Designing a nanobody against an EthD domain-containing protein

The target, a bacterial EthD domain-containing protein: MINVSILYPYSATARFDFDYYLQQHMPLASKLLAPALLDMRVEKGISGSQPGSSPNFTALCQLQFESVESFLAAFMPIAGQLQGDIANFTDITPQIQFSEILLG

The starting nanobody, numbered sequentially along its chain: QVQLVESGGGLVQPGGSLRLSCVASGFPISSYDMNWFRQAPGKEREFVAGVYGAERYTYYADSVKGRFTVSRDDAKNTVYLQMNSLKPEDTGVYYCKRFEFFSTEDLWGQGTQVTVSS

The predicted pose of the binder on its target:
């Protein structure tokens, strides 16, 4: 079991349209990545660890797959469709990490 | 200035082999995933092979599995595509592409021609 983390760094001037992301982009992603996609979680940043601080990430997306190979097989054929939709909700370049799920 | 330059294409008989190279400049390929695409005359570009996570993962189109091998040499800032058992259907312009998941960035090479015919 692996997790694909898509982390959108915070910037005071960056655009992130949560309504479009949740109502248009993520449903598209779920449809195009099925049936390989096992779970999807989206988080909106509240703050860093200090009171009143800006969050480190404006948004976080977590996608669960059986393996990196399963993710590549699902994503690469449809990569252009998802990548072509990004400008509709953000100008942030995300940070991407593949992780093995050890607990949960 | 960032760019990708492919080389190593040519004319080869069916069953032959070619090794394509893609040299990057202006950025270290060690920081990126890298893909190969191809385009036959009158057709759209199609995915061929990719190397991800510092060579830990590779992915191949079904049409080339077992015949092609993608690799990278970060010291030479170069990505390779070893093409064995070539078929006429493999004819096309081969492009190297810098790849980022969930990103709008698009950096392509200029392409190198591969022609497989008797």
């Amino acid at each position: 079991m692996i997790n694909v983390s898509i982390l959108y760094p915070y910037s005071a001037t960056a655009r992130f349209d949560f309504d479009y992301y949740l109502q248009q982009h993520m449903p598209l992603a779920s449809k195009l990545l099925a049936p390989a996609l096992l779970d999807m979680r989206v988080e909106k940043g509240i703050s860093g660890s200090q009171p009143g601080s800006s969050p480190n990430f404006t948004a976080l997306c977590q996608l669960q797959f059986e393996s990196v190979e399963s993710f590549l097989a699902a994503f690469m054929p449809i990569a252009g469709q998802l990548q072509g939709d990004i400008a509709n909700f953000t100008d942030i370049t995300p940070q991407i990490q593949f992780s093995e799920i050890l607990l949960g | 200035q960032v760019q990708l330059v492919e080389s190593g294409g040519g004319l080869v008989q069916p069953g032959g082999s070619l090794r394509l190279s893609c040299v990057a400049s202006g950025f270290p390929i060690s920081s990126y995933d890298m893909n190969w695409f191809r385009q036959a005359p009158g057709k759209e570009r199609e995915f061929v092979a990719g190397v991800y996570g510092a060579e830990r993962y590779t992915y191949y189109a079904d049409s080339v599995k077992g015949r092609f091998t993608v690799s990278r040499d970060d010291a030479k800032n170069t990505v390779y595509l070893q093409m064995n058992s070539l078929k006429p259907e493999d004819t096309g312009v081969y492009y190297c592409k810098r790849f980022e998941f969930f990103s709008t960035e698009d950096l392509w090479g200029q392409g190198t021609q591969v022609t497989v015919s008797s």

Every structure and binding outcome here comes from prediction, and none has been measured.

1. Q: The binder's Tyr59 rests against the target's Leu72, Ala73 and Met76. Would mutating tyrosine 59 to phenylalanine strengthen the grip? A: No, predicted binding stays roughly where it is, and the baseline stands. Phenylalanine keeps the same neighbours, which suggests that the ring matters here and the hydroxyl adds little.

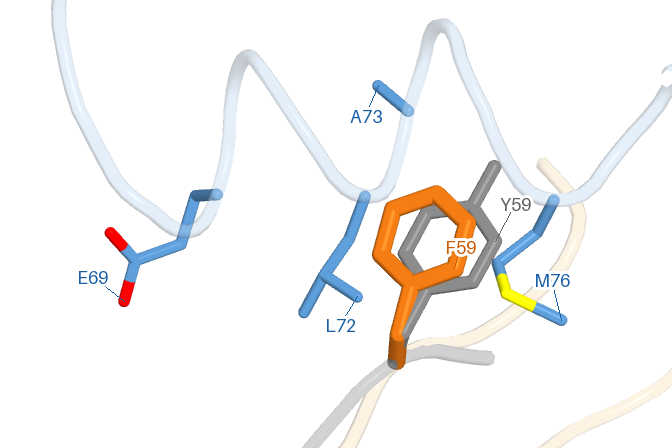
Tyrosine 59 to phenylalanine, with the old side chain gray, the new one orange, and target Glu69, Leu72, Ala73 and Met76 blue. Throughout, dashed lines are the polar contacts of just the one model drawn; the description keeps to bonds found in a majority of the models.

2. Q: In the binder's CDR3 loop, Phe99 lies against target Phe75 and Met76. How does phenylalanine 99 to glycine fare against the baseline? A: It is predicted to fare worse and is dropped. No reliable bound arrangement emerges, but glycine plausibly both removes a hydrophobic contact and loosens the loop.

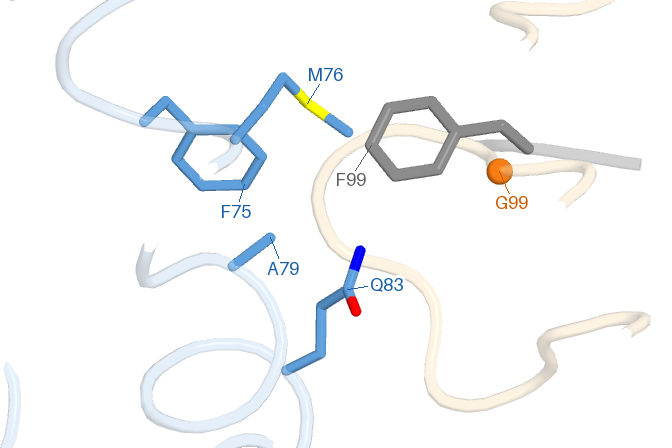
Phenylalanine 99 to glycine, beside target Phe75, Met76, Ala79 and Gln83.

3. Q: This candidate combines tyrosine 57 to arginine, phenylalanine 99 to arginine and serine 103 to threonine. On the target, Tyr57 meets Val68 and Glu69, Phe99 meets Phe75 and Met76, and Ser103 grazes Gln83 and Ile86. Does it at least match the baseline? A: No, it is predicted to fall far short and is discarded. Its placement on the target is uncertain. Swapping aromatic rings for charges beside hydrophobic residues is a likely cost, though no single mutation can be blamed.

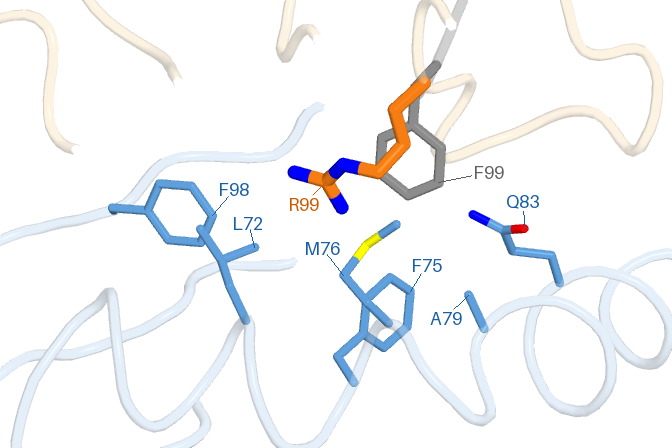
Phenylalanine 99 to arginine, with target residues including Phe75, Met76 and Ala79.

4. Q: The binder's Glu100 makes a backbone hydrogen bond to target Gln83. Is glutamate 100 to valine harmful or helpful to the complex? A: Helpful, by a large predicted margin, and this becomes the baseline. Val100 only brushes Gln83, but binder Phe102 now makes a backbone hydrogen bond to it, and binder Phe99 gains target Ala79 and Gln83. The benefit seems indirect: a branched, uncharged residue may settle the loop so that its neighbours fit better.

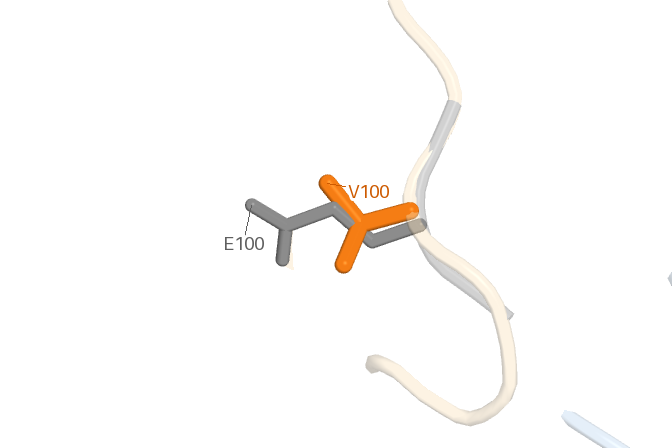
Glutamate 100 to valine, with no target residue near enough to draw.

5. Q: Binder Asn35 grazes target Met76, Tyr59 covers target Leu72, Ala73 and Met76, and Phe101 nestles among target Phe71, Leu72, Phe75, Ile96 and Phe98. Would asparagine 35 to threonine, tyrosine 59 to histidine and phenylalanine 101 to histidine together tighten the hold? A: No, the predicted grip weakens greatly, so the baseline stays. Thr35 still grazes Met76, but His59 loses it, His101 loses Leu72 and Ile96, and binder Phe102 leaves target Val4. Smaller, more polar rings probably suit this oily surface poorly, though the mutations are not tested separately.

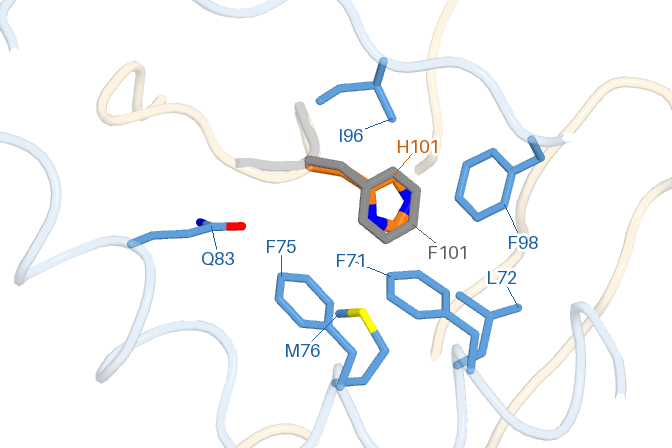
Phenylalanine 101 to histidine, with target residues including Phe71, Leu72, Phe75, Ile96 and Phe98.

6. Q: Binder Ser103 now has a backbone hydrogen bond to target Gln83. How does serine 103 to asparagine compare with the baseline? A: It fares worse in the prediction, and serine stays. The hydrogen bond survives, so the contacts do not explain the decline.

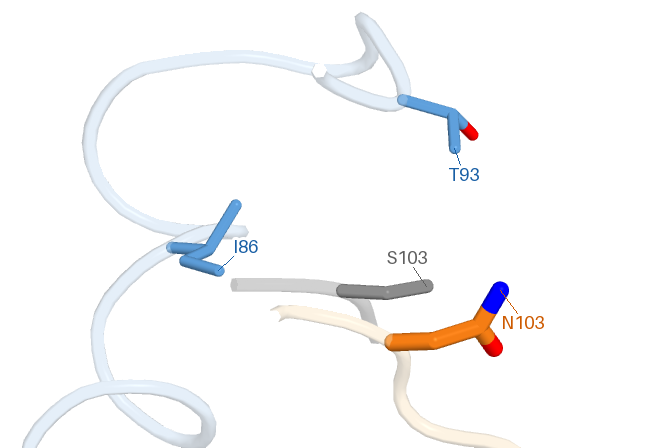
Serine 103 to asparagine, near target Ile86 and Thr93.

7. Q: Binder Phe101 sits among target Phe71, Leu72, Phe75, Ile96 and Phe98, while Phe102 touches target Val4, Ile6, Phe71, Phe75 and Ile96. Both Phe102 and Ser103 make backbone hydrogen bonds to target Gln83. With phenylalanine 101 to isoleucine, phenylalanine 102 to isoleucine and serine 103 to isoleucine, does the candidate clear the baseline's bar? A: No, it is predicted to miss by a wide margin and is set aside. There is no dependable pose to inspect. Hydrophobicity alone seems insufficient, perhaps because a run of branched side chains lacks the rings' reach or reshapes the loop.

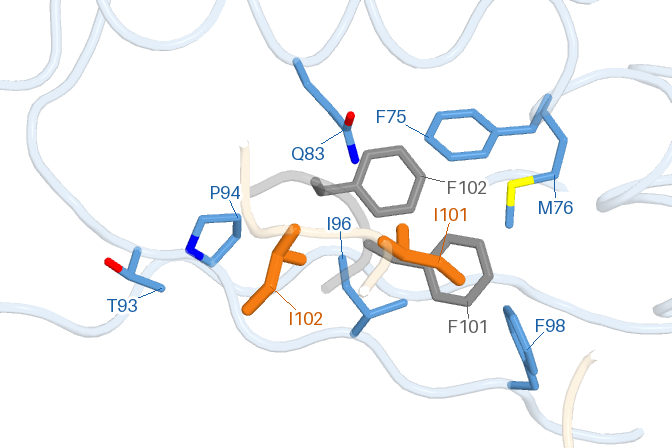
Phenylalanine 101 to isoleucine and phenylalanine 102 to isoleucine, with target residues including Phe75, Gln83, Ile96 and Phe98.

8. Q: Consider binder Ser103 again, with its backbone hydrogen bond to target Gln83. Does serine 103 to aspartate help or harm? A: It does great harm to predicted binding and is not kept. The bond persists, and binder Phe47 and Phe101 gain target Pro77 and Met76, respectively. However, binder Tyr52 loses target Met76, Phe102 loses target Val4, and Thr104 loses target Ile86. Since asparagine also hurts, extra size may disturb the loop, with charge adding a further cost.

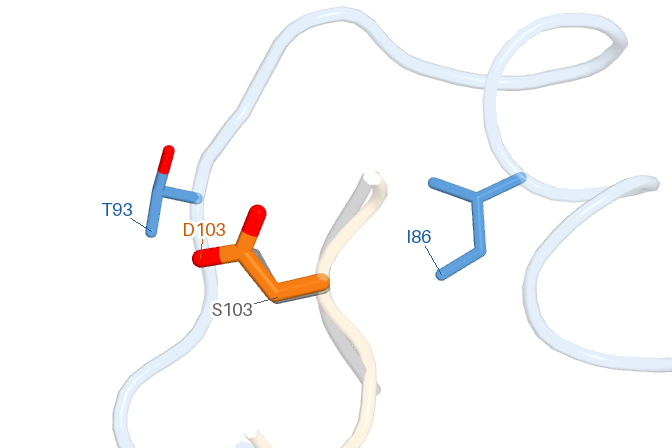
Serine 103 to aspartate, near target Ile86 and Thr93.

9. Q: Ala54, in the binder's CDR2, has no lasting contact with the target. Would alanine 54 to glycine strengthen binding? A: Yes, predicted binding strengthens, and this candidate becomes the baseline. Gly54 makes no lasting contact either, so the contacts offer no explanation. Glycine may simply let the loop turn with less strain.

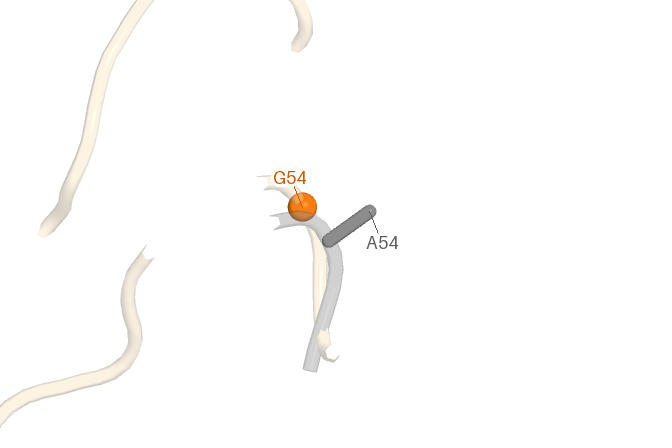
Alanine 54 to glycine, with no target residue close enough to show.

10. Q: Binder Thr104 leans on target Ile86. How does threonine 104 to serine fare? A: About equally in the prediction, so the baseline keeps threonine. Serine gives up Ile86 and just skims target Gln83, suggesting that this position's contact with Ile86 is worth little.

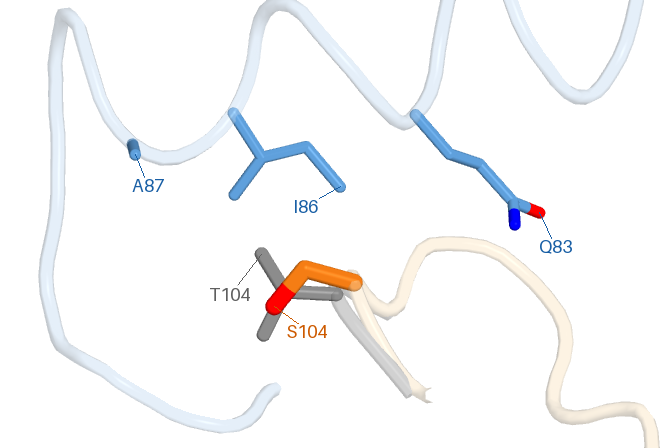
Threonine 104 to serine, beside target Gln83, Ile86 and Ala87.

11. Q: Binder Tyr52 touches target Leu72 and Met76. Binder Phe102 touches target Val4, Ile6, Phe71, Phe75 and Ile96 and, like Ser103, has a backbone hydrogen bond to target Gln83. Do tyrosine 52 to tryptophan, phenylalanine 102 to threonine and serine 103 to asparagine give a binder at least as good as the baseline? A: No, the candidate is predicted to fall short and is dropped. Trp52 meets target Val68, Leu72 and Phe98, Thr102 reaches only target Thr93, and Asn103 merely grazes Gln83, which now hydrogen-bonds with binder Val100. Losing the ring at 102 probably costs more than the rearranged contacts repay, although the asparagine also hurts by itself.

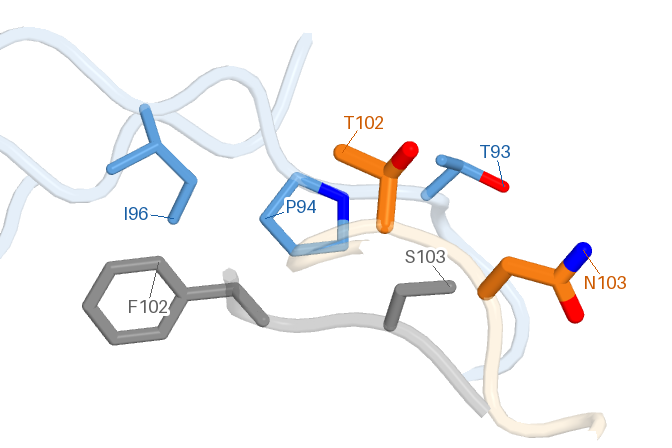
Phenylalanine 102 to threonine and serine 103 to asparagine, with the old binder overlaid on the new pose near target Thr93, Pro94 and Ile96.

12. Q: Binder Tyr57 lies along Val68, Glu69 and Leu72 on a target helix. Is tyrosine 57 to glycine harmful or helpful? A: Very harmful, by prediction, so tyrosine stays. Gly57 hardly reaches Glu69. Binder Tyr52 and Tyr59 pick up Val68 and Glu69, respectively, but Tyr52 loses target Met76, and binder Phe102 loses target Val4 and Phe71. The ring may therefore help position the whole nanobody as well as cover its own patch.

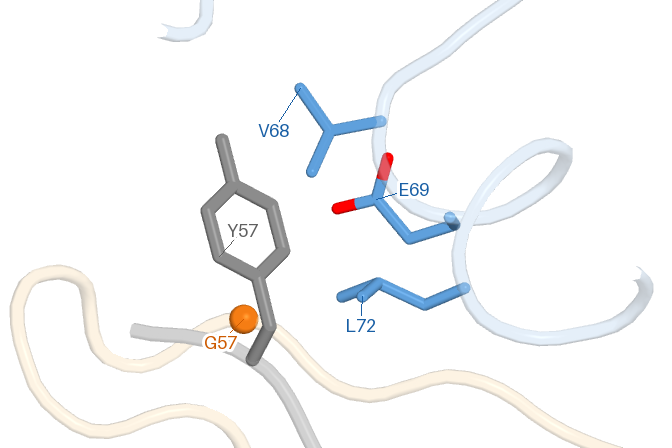
Tyrosine 57 to glycine, beside target Val68, Glu69 and Leu72.

13. Q: In the binder, Tyr52 rests on target Leu72 and Met76, Gly53 has no consistent partner, and Val100 brushes target Gln83. Would tyrosine 52 to threonine, glycine 53 to glutamate and valine 100 to arginine improve the grip? A: No, the modelled grip is far weaker, and the baseline holds. Thr52 only skims Leu72, Glu53 finds no steady partner, and Arg100 brushes Gln83. Binder Phe101 loses target Phe98, while Phe102 trades target Val4 and Phe71 for Ile86 and Pro94. Together, the mutations may unseat the CDR3 rings.

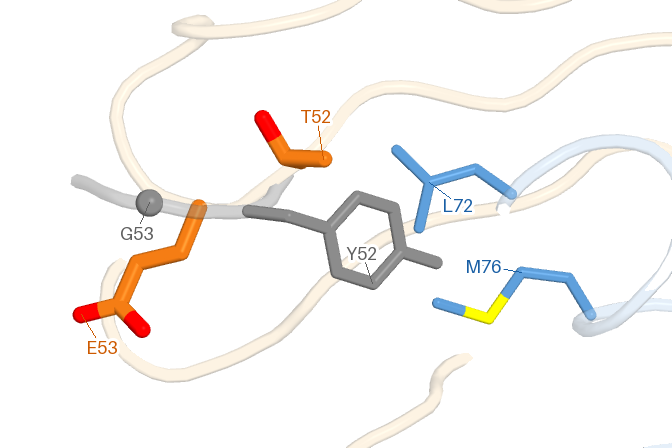
Tyrosine 52 to threonine and glycine 53 to glutamate, with target Leu72 and Met76.

14. Q: Binder Phe99 now contacts target Met76, Ala79 and Gln83. How does phenylalanine 99 to methionine compare? A: It is predicted to fare worse and is not adopted. Methionine retains only Met76, binder Tyr57 loses target Leu72, and binder Ser103 loses its hydrogen bond to Gln83. As glycine also falls short here, a broad, rigid side chain seems to fit best.

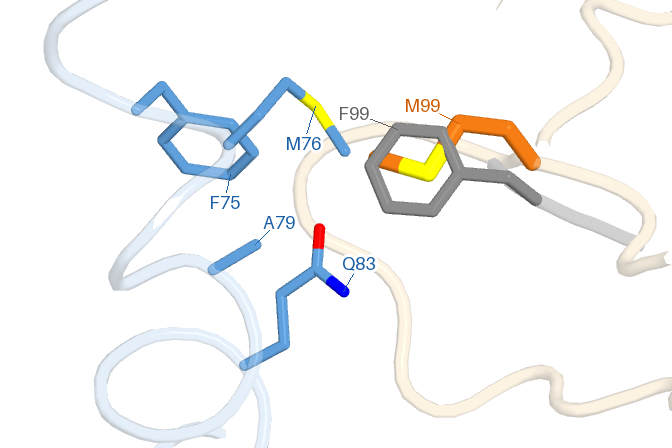
Phenylalanine 99 to methionine, beside target Phe75, Met76, Ala79 and Gln83.

15. Q: Binder Phe102 fits against target Val4, Ile6, Phe71, Phe75 and Ile96, with a backbone hydrogen bond to Gln83. Does phenylalanine 102 to leucine at least equal the baseline? A: No, it falls far short in the prediction, so phenylalanine stays. Leucine keeps the bond but exchanges Val4 and Phe71 for target Ile86 and Pro94. Binder Phe99 also loses target Ala79, and Thr104 loses Ile86. A flat aromatic ring probably fills this space between helix and strands better than a branched chain.

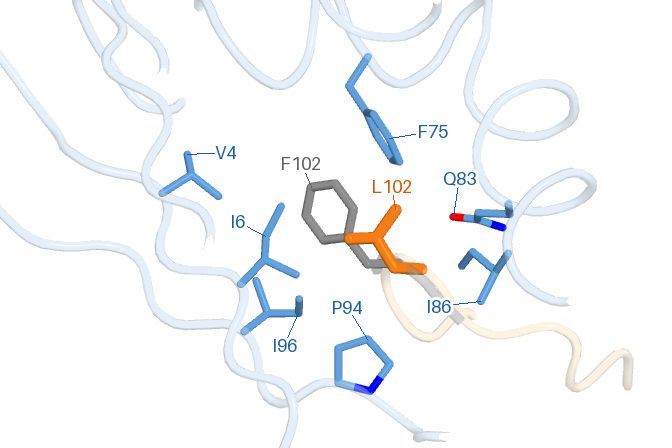
Phenylalanine 102 to leucine, with target residues including Val4, Ile6, Phe75, Pro94 and Ile96.

16. Q: Binder Asp33 in CDR1 and Glu55 in CDR2 have no lasting target contacts, while Thr104 leans on target Ile86. Are aspartate 33 to tyrosine, glutamate 55 to glycine and threonine 104 to glutamate together harmful or helpful? A: Helpful, by prediction, and all three enter the baseline. Tyr33 settles on target Leu72 and Met76 as binder Tyr52 leaves both and Phe101 leaves Leu72. Gly55 and Glu104 make no steady contact, but binder Asn35, Phe47 and Phe99 gain target Met76, Pro77 and Phe75, respectively. The new ring plausibly helps cover the helix, though its share of the gain is not isolated.

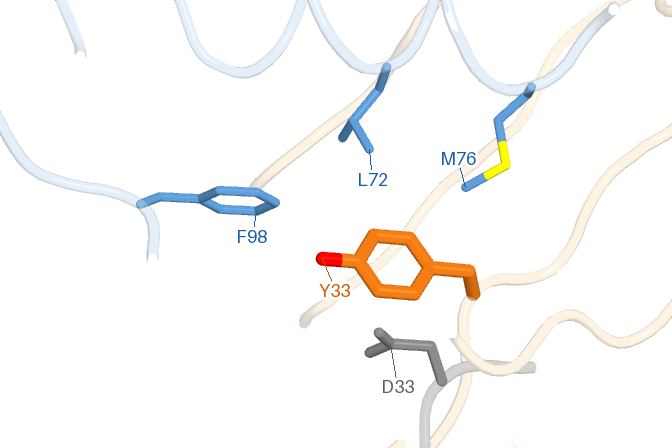
Aspartate 33 to tyrosine, beside target Leu72, Met76 and Phe98.

The best design is candidate 16, which carries Tyr33, Gly54, Gly55, Val100 and Glu104 and is predicted to bind far better than the start, with a confidently modelled interface: QVQLVESGGGLVQPGGSLRLSCVASGFPISSYYMNWFRQAPGKEREFVAGVYGGGRYTYYADSVKGRFTVSRDDAKNTVYLQMNSLKPEDTGVYYCKRFVFFSEEDLWGQGTQVTVSS

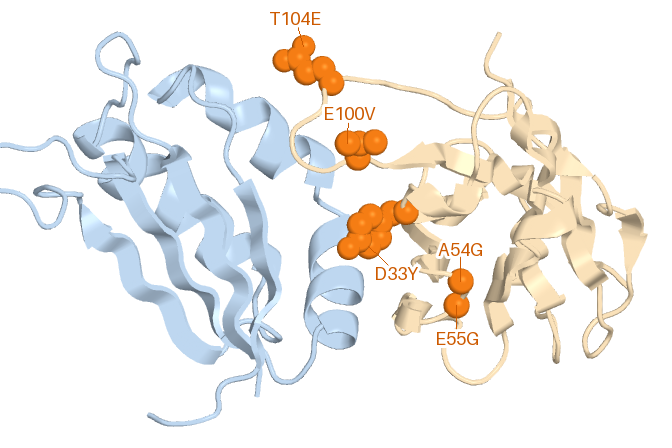
The final complex, with the target pale blue, the binder pale orange, and side chains that differ from the start as orange spheres.

What does this target want from a binder? The predictions favor aromatic side chains across its hydrophobic helices and strands. In CDR3, they favor phenylalanine at 99, against target Phe75, Met76, Ala79 and Gln83; at 101, against target Phe71, Phe75, Ile96 and Phe98; and at 102, against target Ile6, Ile86 and Pro94 through Ile96, with a backbone hydrogen bond to Gln83. Binder Tyr33, Asn35, Phe47, Tyr57 and Tyr59 cover the target from Val68 to Pro77, with phenylalanine serving about equally at 59.

Around those contacts, the predictions favor valine at binder position 100, glycine at 54 and serine at 103, probably for loop shape, while 104 seems tolerant. They disfavor removing the rings at 57 or 99, substituting methionine at 99 or leucine at 102, placing asparagine or aspartate at 103, and combinations that replace the interface's aromatic residues with polar or charged ones.